Designing a nanobody against a bacterial (2Fe-2S) ferredoxin domain

The target was a bacterial protein containing a (2Fe-2S) ferredoxin domain, and the binder was a nanobody. All structures and outcomes described here were computed rather than measured, and they may not reflect real binding.

Target sequence: MAPPLKAIGAEWQGAVLVCGKCTKKVGGGFGKKARTPLAKLLRKLLGLKKGRKAPLGIVETRCLGLCPKNAVAMIDARRPDQWLVVPKGADVAELAARIARVP

Starting nanobody: QVQLVESGGGSVQAGGSLRLSCAASGSTSSIFWMGWFRQAPGKEREGVAALLTGFGLTYYANSVKGRFTVSLDNAKNTVYLQMNSLKPEDTALYYCAAQARVKGYVREPEDYDYWGQGTQVTVSA

Structure prediction before any mutation:
């Protein structure tokens, strides 16, 4: 049988999932030269680092099963029934503001 | 370069409310996160709440979630901690802190560069 589960504490108050396959297809896709991955730019704007001690988790995932052209699929796990399609080159500051406002 | 002054502490009966203020002055445009910490006698200083300046992302310790609300008045450079449904376990010296360099984390005292003097909150049974 499988070994017992081990729980490790974390400080995430939510999670944002960003499609890694989409990110690769658009060559990063964001920032001034359209080469910065969405997840990286969002962490920079929101003053976050990777890891369990961040106040919000921003994670690049494998394919989410939605593969838009010239865009990146994203899910805010606090509202999992509404997926977002973020076009390459979109205004990430407005997206960051939307993410920060979710209770 | 950043000065933080807390106010609003006091004594209240269990179930009551208090609102703490933290006025920031100096190089406030360099601040990323503002945090509230507390320290009860014989315990380590613990993170209570934090707010990202600019975008307003918030963080709350599980022990205060739903009872405490952190907010920011940008015009006054003042962060508030509204404390409702207070319990005797909330009795502590409360500190305001500011993160002037991006650290990516908000809960530990080491994540913050500037500190206020603290304001006492006492909650009687």
């Amino acid at each position: 049988m499988a070994p017992p589960l081990k729980a490790i504490g974390a400080e995430w108050q939510g999670a944002v999932l960003v499609c890694g396959k989409c990110t690769k297809k658009v060559g990063g896709g964001f920032g001034k030269k359209a080469r910065t991955p969405l997840a990286k730019l969002l962490r920079k704007l929101l003053g976050l680092k990777k890891g369990r001690k961040a106040p919000l988790g921003i994670v690049e995932t494998r394919c989410l099963g939605l593969c838009p052209k010239n865009a990146v699929a994203m899910i805010d796990a606090r509202r999992p029934d509404q997926w977002l399609v973020v076009p390459k080159g979109a205004d990430v500051a407005e997206l960051a503001a939307r993410i920060a406002r979710v209770p | 370069q950043v000065q933080l002054v807390e106010s609003g502490g006091g004594s209240v009966q269990a179930g009551g409310s208090l609102r703490l203020s933290c006025a920031a002055s100096g190089s406030t445009s360099s601040i990323f996160w503002m945090g509230w910490f507390r320290q009860a006698p014989g315990k380590e200083r613990e993170g209570v709440a934090a707010l990202l300046t600019g975008f307003g992302l918030t963080y709350y310790a599980n022990s205060v979630k739903g009872r405490f609300t952190v907010s920011l008045d940008n015009a006054k450079n003042t962060v508030y901690l509204q404390m409702n449904s207070l319990k005797p376990e909330d009795t502590a010296l409360y500190y305001c802190a500011a993160q002037a360099r991006v650290k990516g984390y908000v809960r530990e005292p080491e994540d913050y560069d500037y500190w206020g003097q603290g304001t006492q909150v006492t909650v009687s049974a």

The site on the target included two helical stretches, one contributing R43, K44, L45 and L46, the other A93, A96, A97 and A100. A lysine-rich loop running from G47 to P55 adjoined them, along with E11 and Q13 from another loop. Residues are numbered sequentially along each chain, without an antibody numbering scheme.

In the starting model, the nanobody's CDR2 loop lay against the helices and reached across to the target's Q13 and P55, while CDR3 followed the lysine-rich loop. W33 in CDR1 hydrogen-bonded to the backbone of the target's G47, and framework residue K65 did so to the target's Q13. Each mutant was made from the best design so far, called the incumbent, and compared with it. All replacements were in the nanobody.

1. The replacement Q99->T changed a CDR3 glutamine that had no steady contact with the target. Versus the incumbent, the mutant was predicted to bind far worse. It could not be placed on the target with confidence, and no lost contact explained why. Threonine is shorter than glutamine and branches next to the backbone, so it may have altered how CDR3 sat in this sequence. The starting design remained the incumbent.

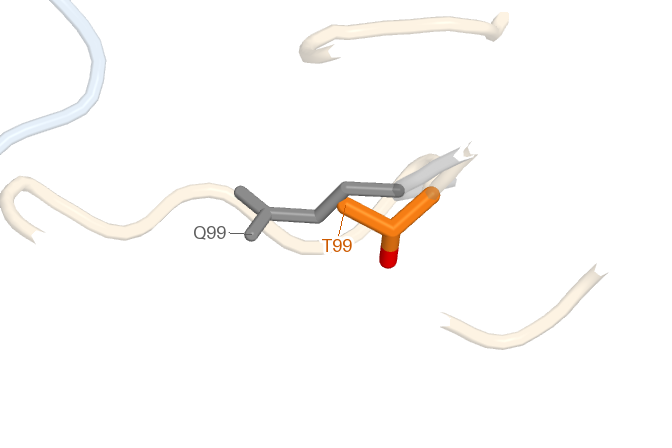
Q99->T is laid onto the earlier design's pose with no target residue near enough to draw; in the close-ups, the old side chain is gray, the new one orange and target residues blue. The close-ups each come from a single predicted structure, whose polar contacts are dashed; a bond that most other predictions lack is treated as absent in the text.

2. The mutant F32->K/G104->A/D111->E combined a CDR1 replacement with two in CDR3. Neither F32 nor D111 had touched the target steadily, and G104 had only grazed its G47, L48, K49, A54 and P55. Together, the replacements enhanced predicted affinity. A104 made a backbone-to-backbone hydrogen bond with the target's G47, and E111 formed a salt bridge with its K49, while K32 stayed out of contact. Elsewhere, the nanobody's Y59 gained a hydrogen bond to E11, and its K103 settled against G47 and L48. Its E108 no longer sat near the like-charged E11, though L57 lost contact with the target's L56. Alanine may have steadied the loop, since it allows fewer conformations than glycine, and glutamate's extra length may have brought K49 within reach. No single replacement could be credited, and all three were carried forward.

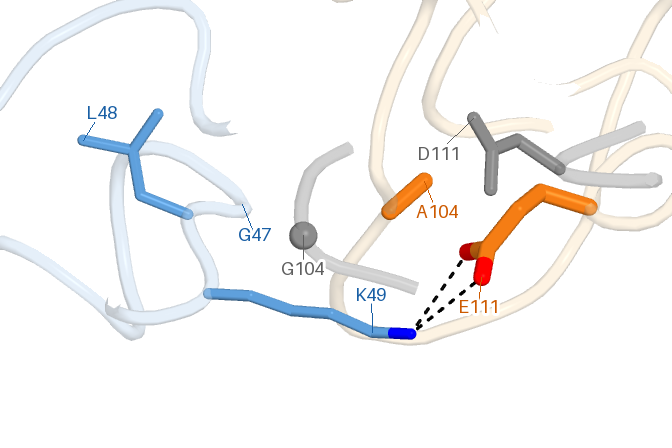
G104->A and D111->E are shown with the target's G47, L48 and K49.

3. R107->F put an aromatic ring in place of a CDR3 arginine that formed a salt bridge with the target's E11. With phenylalanine present, the modelled hold on the target loosened greatly. No reliable pose emerged. Phenylalanine can neither balance a carboxylate's charge nor donate a side-chain hydrogen bond, so the loss of E11's partner was the likely cause. R107 was kept.

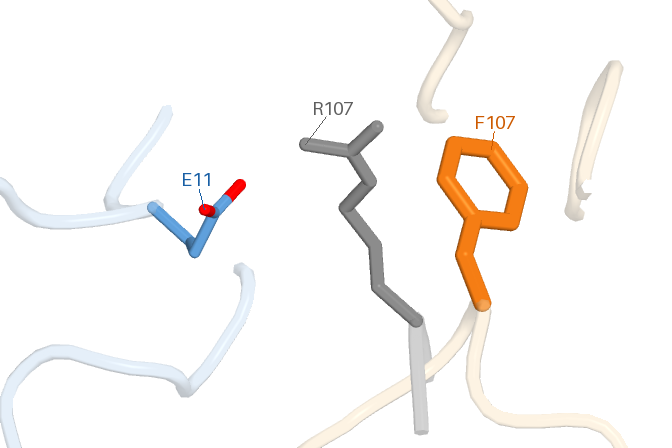
R107->F is shown with the target's E11.

4. G56->F added a large side chain to CDR2, where the glycine had just brushed the target's A100. Binding was expected to decrease sharply relative to the incumbent. The model did not settle on an arrangement for the complex. There may have been no room for a ring so near the helix, or the CDR2 turn may have needed backbone angles that glycine adopts more easily than other residues. The glycine stayed.

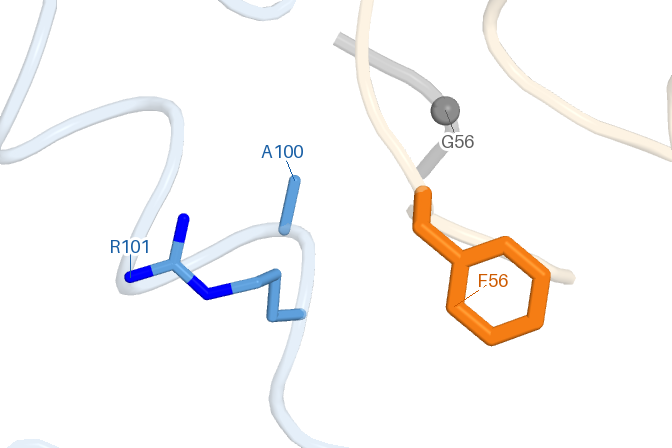
G56->F is shown with the target's A100 and R101.

5. L57->Y changed the next CDR2 residue, a leucine resting against the target's A100. Versus the incumbent, this mutant was predicted to bind much more weakly. Its position on the target was uncertain, so no new contacts could be read. Tyrosine is longer and more rigid than leucine and ends in a polar hydroxyl, which probably suited this nonpolar spot less well. The replacement was dropped.

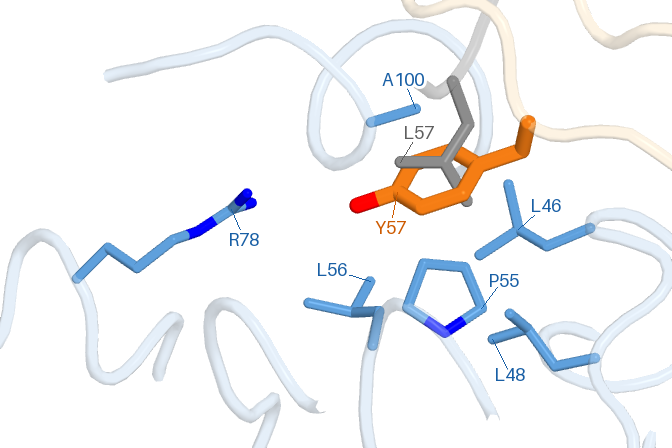
L57->Y is shown with the target's L46, L48, P55, L56, R78 and A100.

6. F55->Y added a hydroxyl to the CDR2 ring that lay across both target helices, touching L45, L46, A93, A96 and A97. The replacement enhanced computed affinity for the target. Tyrosine touched the same residues and made no new hydrogen bond, so the contacts did not explain the gain. One possibility was that the ring preserved the fit against the leucines and alanines while the hydroxyl gave it an edge more compatible with water. This mutant became the incumbent.

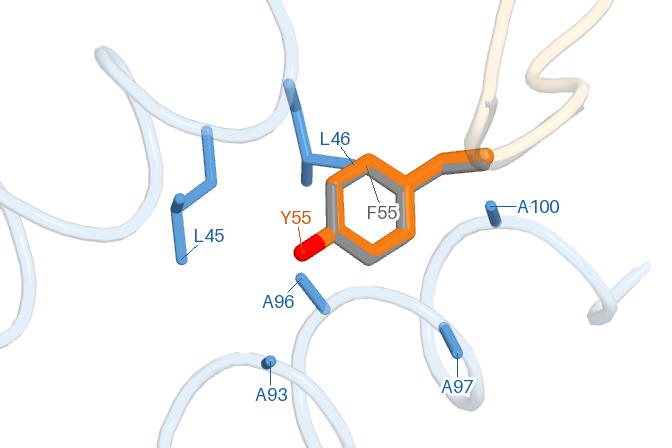
F55->Y is shown with the target's L45, L46, A93, A96, A97 and A100.

7. L57->K placed a long, positively charged side chain where the CDR2 leucine met the target's A100. With lysine there, the nanobody's grip was predicted to loosen greatly. As with tyrosine, no dependable pose was found. Burying a charge against nonpolar residues is costly, and the target's nearby R78 may have added repulsion. Taken together, the two replacements suggested that this position favored a compact, wholly nonpolar side chain. Leucine was retained.

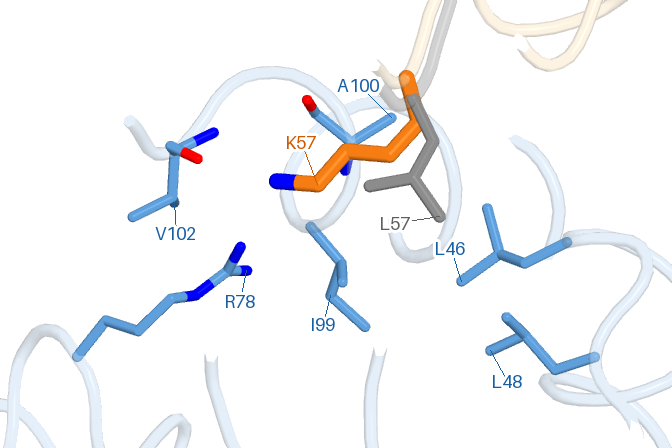
L57->K is laid onto the earlier design's pose beside the target's L46, L48, R78, I99, A100 and V102.

8. Y55->N exchanged the CDR2 ring spanning the target's L45, L46, A93, A96 and A97 for a small amide. Expected binding fell far below that of the incumbent. The mutant had no convincing placement on the target. Asparagine was probably too short to span the helices and too polar to lie comfortably on leucine and alanine side chains. Y55 stayed.

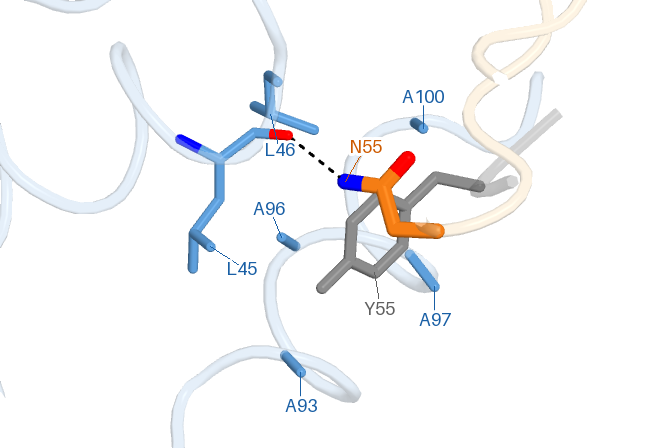
Y55->N is shown with the target's L45, L46, A93, A96, A97 and A100.

9. Y55->M offered the same helical patch a flexible, nonpolar side chain in place of the ring. Compared with the incumbent, it was predicted to bind far worse. Methionine still touched the target's A96 and A97 but lost L45, L46 and A93. Farther away, the nanobody's Y59 stopped packing against E11, and its E108 again came close to that like charge. Hydrophobicity alone was apparently not enough, and a broad, flat ring seemed necessary to engage both helices. Methionine was not carried forward.

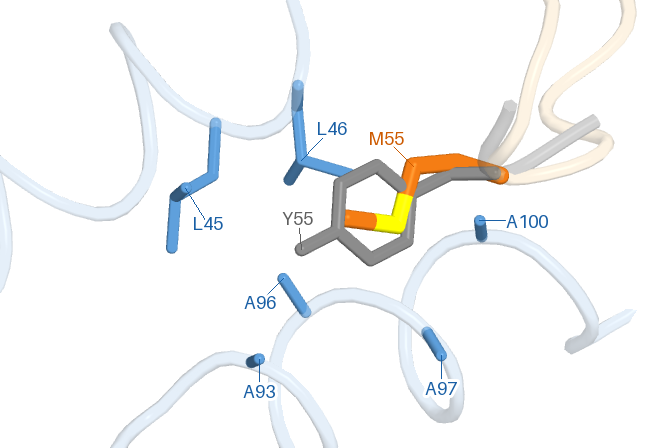
Y55->M is shown with the target's L45, L46, A93, A96, A97 and A100.

10. Y55->W enlarged the aromatic group lying on the target's L45, L46, A93, A96 and A97. The replacement greatly reduced predicted affinity. Yet tryptophan kept all those contacts and added a hydrogen bond to the backbone of L45. The only loss was the packing of the nanobody's Y59 against E11, so the contacts gave little explanation for so large a drop. The bulkier rings may have shifted the nanobody enough to strain its fit elsewhere, a reminder that an extra hydrogen bond need not improve an interface. Tyrosine remained.

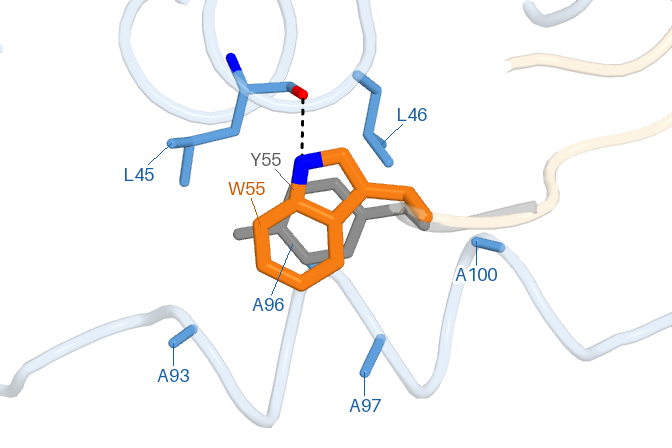
Y55->W is shown with the target's L45, L46, A93, A96, A97 and A100.

11. A104->N changed the CDR3 alanine whose backbone was hydrogen-bonded to that of the target's G47. With asparagine in place, the computed hold on the target slackened markedly. N104 leaned against the target's K49, but the backbone bond was gone, and the nanobody's neighboring K103 lost its contacts with G47, L48 and K49. The larger, polar side chain probably kept the two loops from lying close together, so one replacement disturbed the contacts of two residues. A104 was kept.

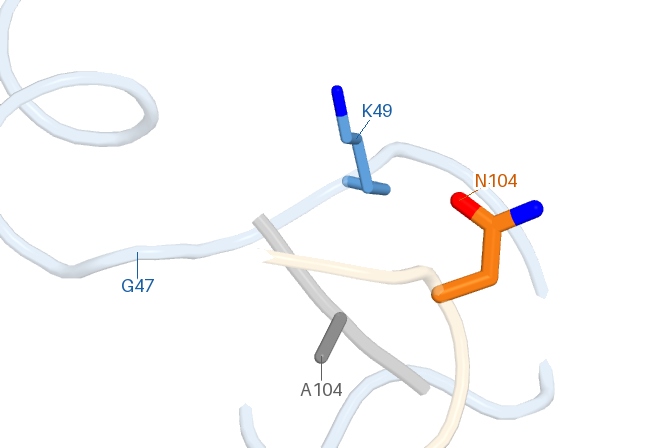
A104->N is shown with the target's G47 and K49.

12. Y105->E put an acid in place of a CDR3 tyrosine that lay against the target's K49, K53 and A54 and hydrogen-bonded to the backbone of K50. Binding was expected to decrease steeply relative to the incumbent. No trustworthy pose was obtained, even though a negative charge might seem well matched to these lysines. Lysine has a long hydrocarbon stem as well as a charged tip, and the ring had probably been packing on those stems in a way glutamate could not. The tyrosine stayed.

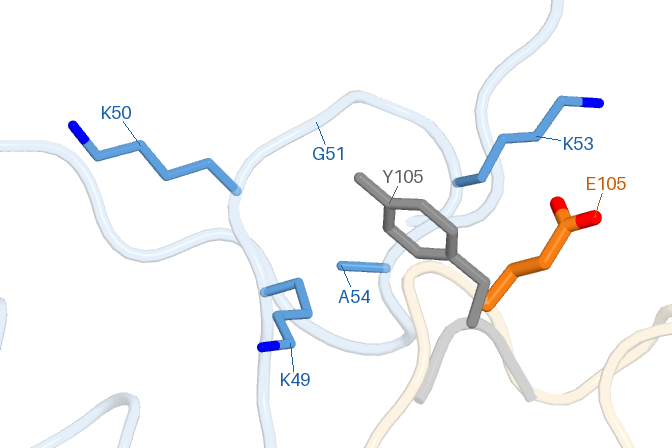
Y105->E is shown with the target's K49, K50, G51, K53 and A54.

13. V102->H/A104->Q/E111->Q changed three CDR3 residues. V102 had lightly touched the target's K44 and G47, A104 had made the backbone bond to G47, and E111 had paired with K49. Versus the incumbent, the mutant was predicted to bind far worse. The model could not dock it with any certainty. Glutamine at 111 lacked the charge for a salt bridge, glutamine at 104 may have crowded the loop as asparagine seemed to, and histidine added bulk at 102. Their separate effects could not be distinguished, and none was adopted.

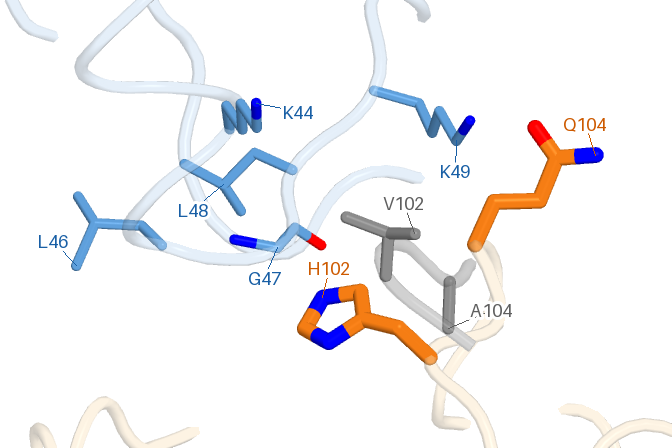
A104->Q and V102->H are shown with the target's K44, L46, G47, L48 and K49.

14. Y59->A trimmed a CDR2 tyrosine that had packed against the target's E11, Q13 and P55 and hydrogen-bonded to E11. The replacement lowered modelled affinity by a large margin. The complex no longer had a well-defined pose. A methyl group could supply neither the ring's surface nor its hydroxyl, which probably left this side of the site poorly supported. Which of the two mattered more was not resolved, and Y59 was retained.

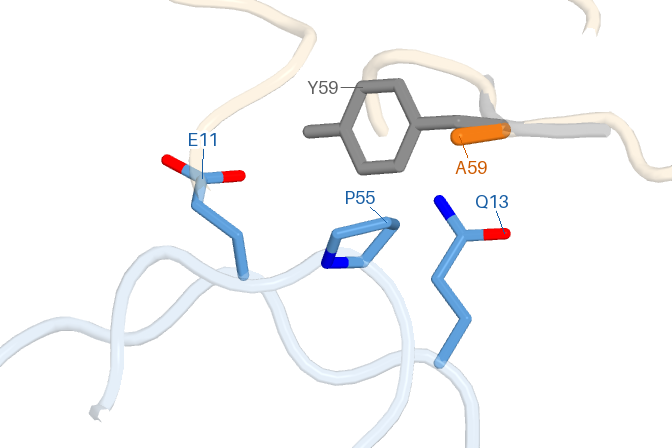
Y59->A is laid onto the earlier design's pose beside the target's E11, Q13 and P55.

15. Q99->T, the replacement from mutant 1, was now made in an incumbent carrying K32, Y55, A104 and E111. The CDR3 glutamine still had no steady contact with the target. With threonine present, the hold on the target was predicted to tighten. T99 made no steady contact either, but the nanobody's K103 now also reached the target's K44. The effect was probably indirect, through the shape of CDR3, and the opposite outcome in mutant 1 suggested that it depended on the replacements acquired since. This mutant became the incumbent.

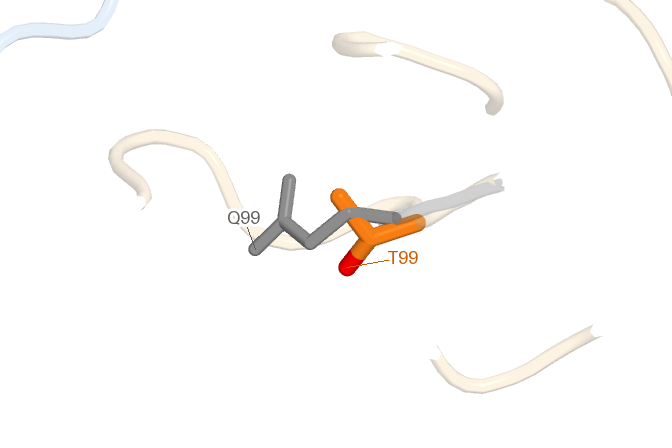
Q99->T is shown with no target residue close enough to be drawn.

16. K103->T shortened a CDR3 lysine that stretched along the target's K44, G47, L48 and K49. Expected binding dropped well below that of the incumbent, a large loss. The model gave no clear placement for the mutant. The lysine had formed no salt bridge and lay among positive charges, so its value probably came from its long, flexible stem, which a short, branched threonine could not replace. K103 was kept.

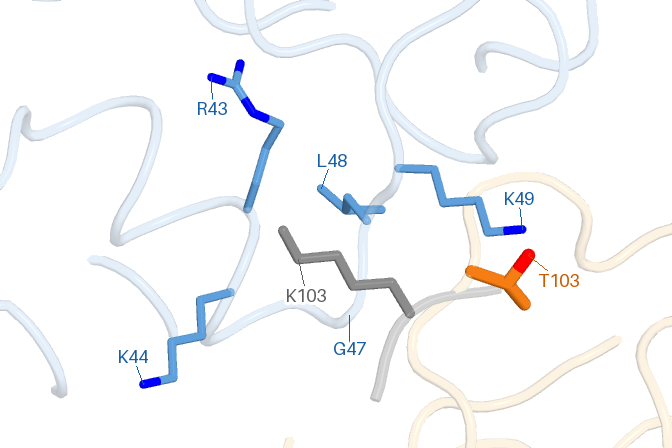
K103->T is laid onto the earlier design's pose beside the target's R43, K44, G47, L48 and K49.

The best design overall was mutant 15, which differed from the start by F32->K/F55->Y/Q99->T/G104->A/D111->E. It was predicted to bind far better than the starting nanobody, and its interface was modelled with confidence.

Final nanobody: QVQLVESGGGSVQAGGSLRLSCAASGSTSSIKWMGWFRQAPGKEREGVAALLTGYGLTYYANSVKGRFTVSLDNAKNTVYLQMNSLKPEDTALYYCAATARVKAYVREPEEYDYWGQGTQVTVSA

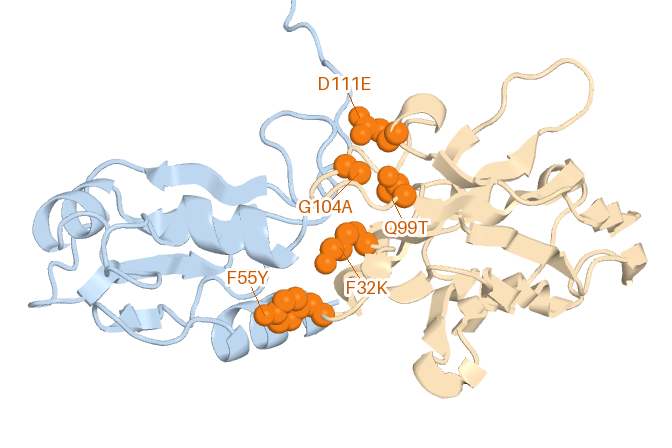
The whole final complex is shown with the target in pale blue, the nanobody in pale orange and the side chains that differ from the start as orange spheres.

Against the target's helices, the predictions favored a single aromatic ring at nanobody position 55, with tyrosine ahead of phenylalanine, followed by glycine at 56 and a compact nonpolar leucine at 57. Around the target's E11, they favored tyrosine at 59 for packing and hydrogen bonding, and arginine at 107 for a salt bridge.

Along the lysine-rich loop, the predictions favored a long side chain at nanobody position 103, a small one at 104 that allowed the backbones to meet, and tyrosine at 105. The best model also paired the nanobody's E108 with K53 and its E111 with K49, although neither acid was tested alone. The nanobody's W33, L52, K65 and V106 made contacts but were never varied, and threonine at 99 was favored only in the later background.

The changes to avoid, according to these predictions, were added bulk at 56 or 104, a polar or charged side chain at 57, a smaller, more flexible or larger substitute for the ring at 55, and loss of the positive charge at 107. They also argued against shortening the side chains at 59, 103 or 105, even when the new residue offered a charge complementary to the target's.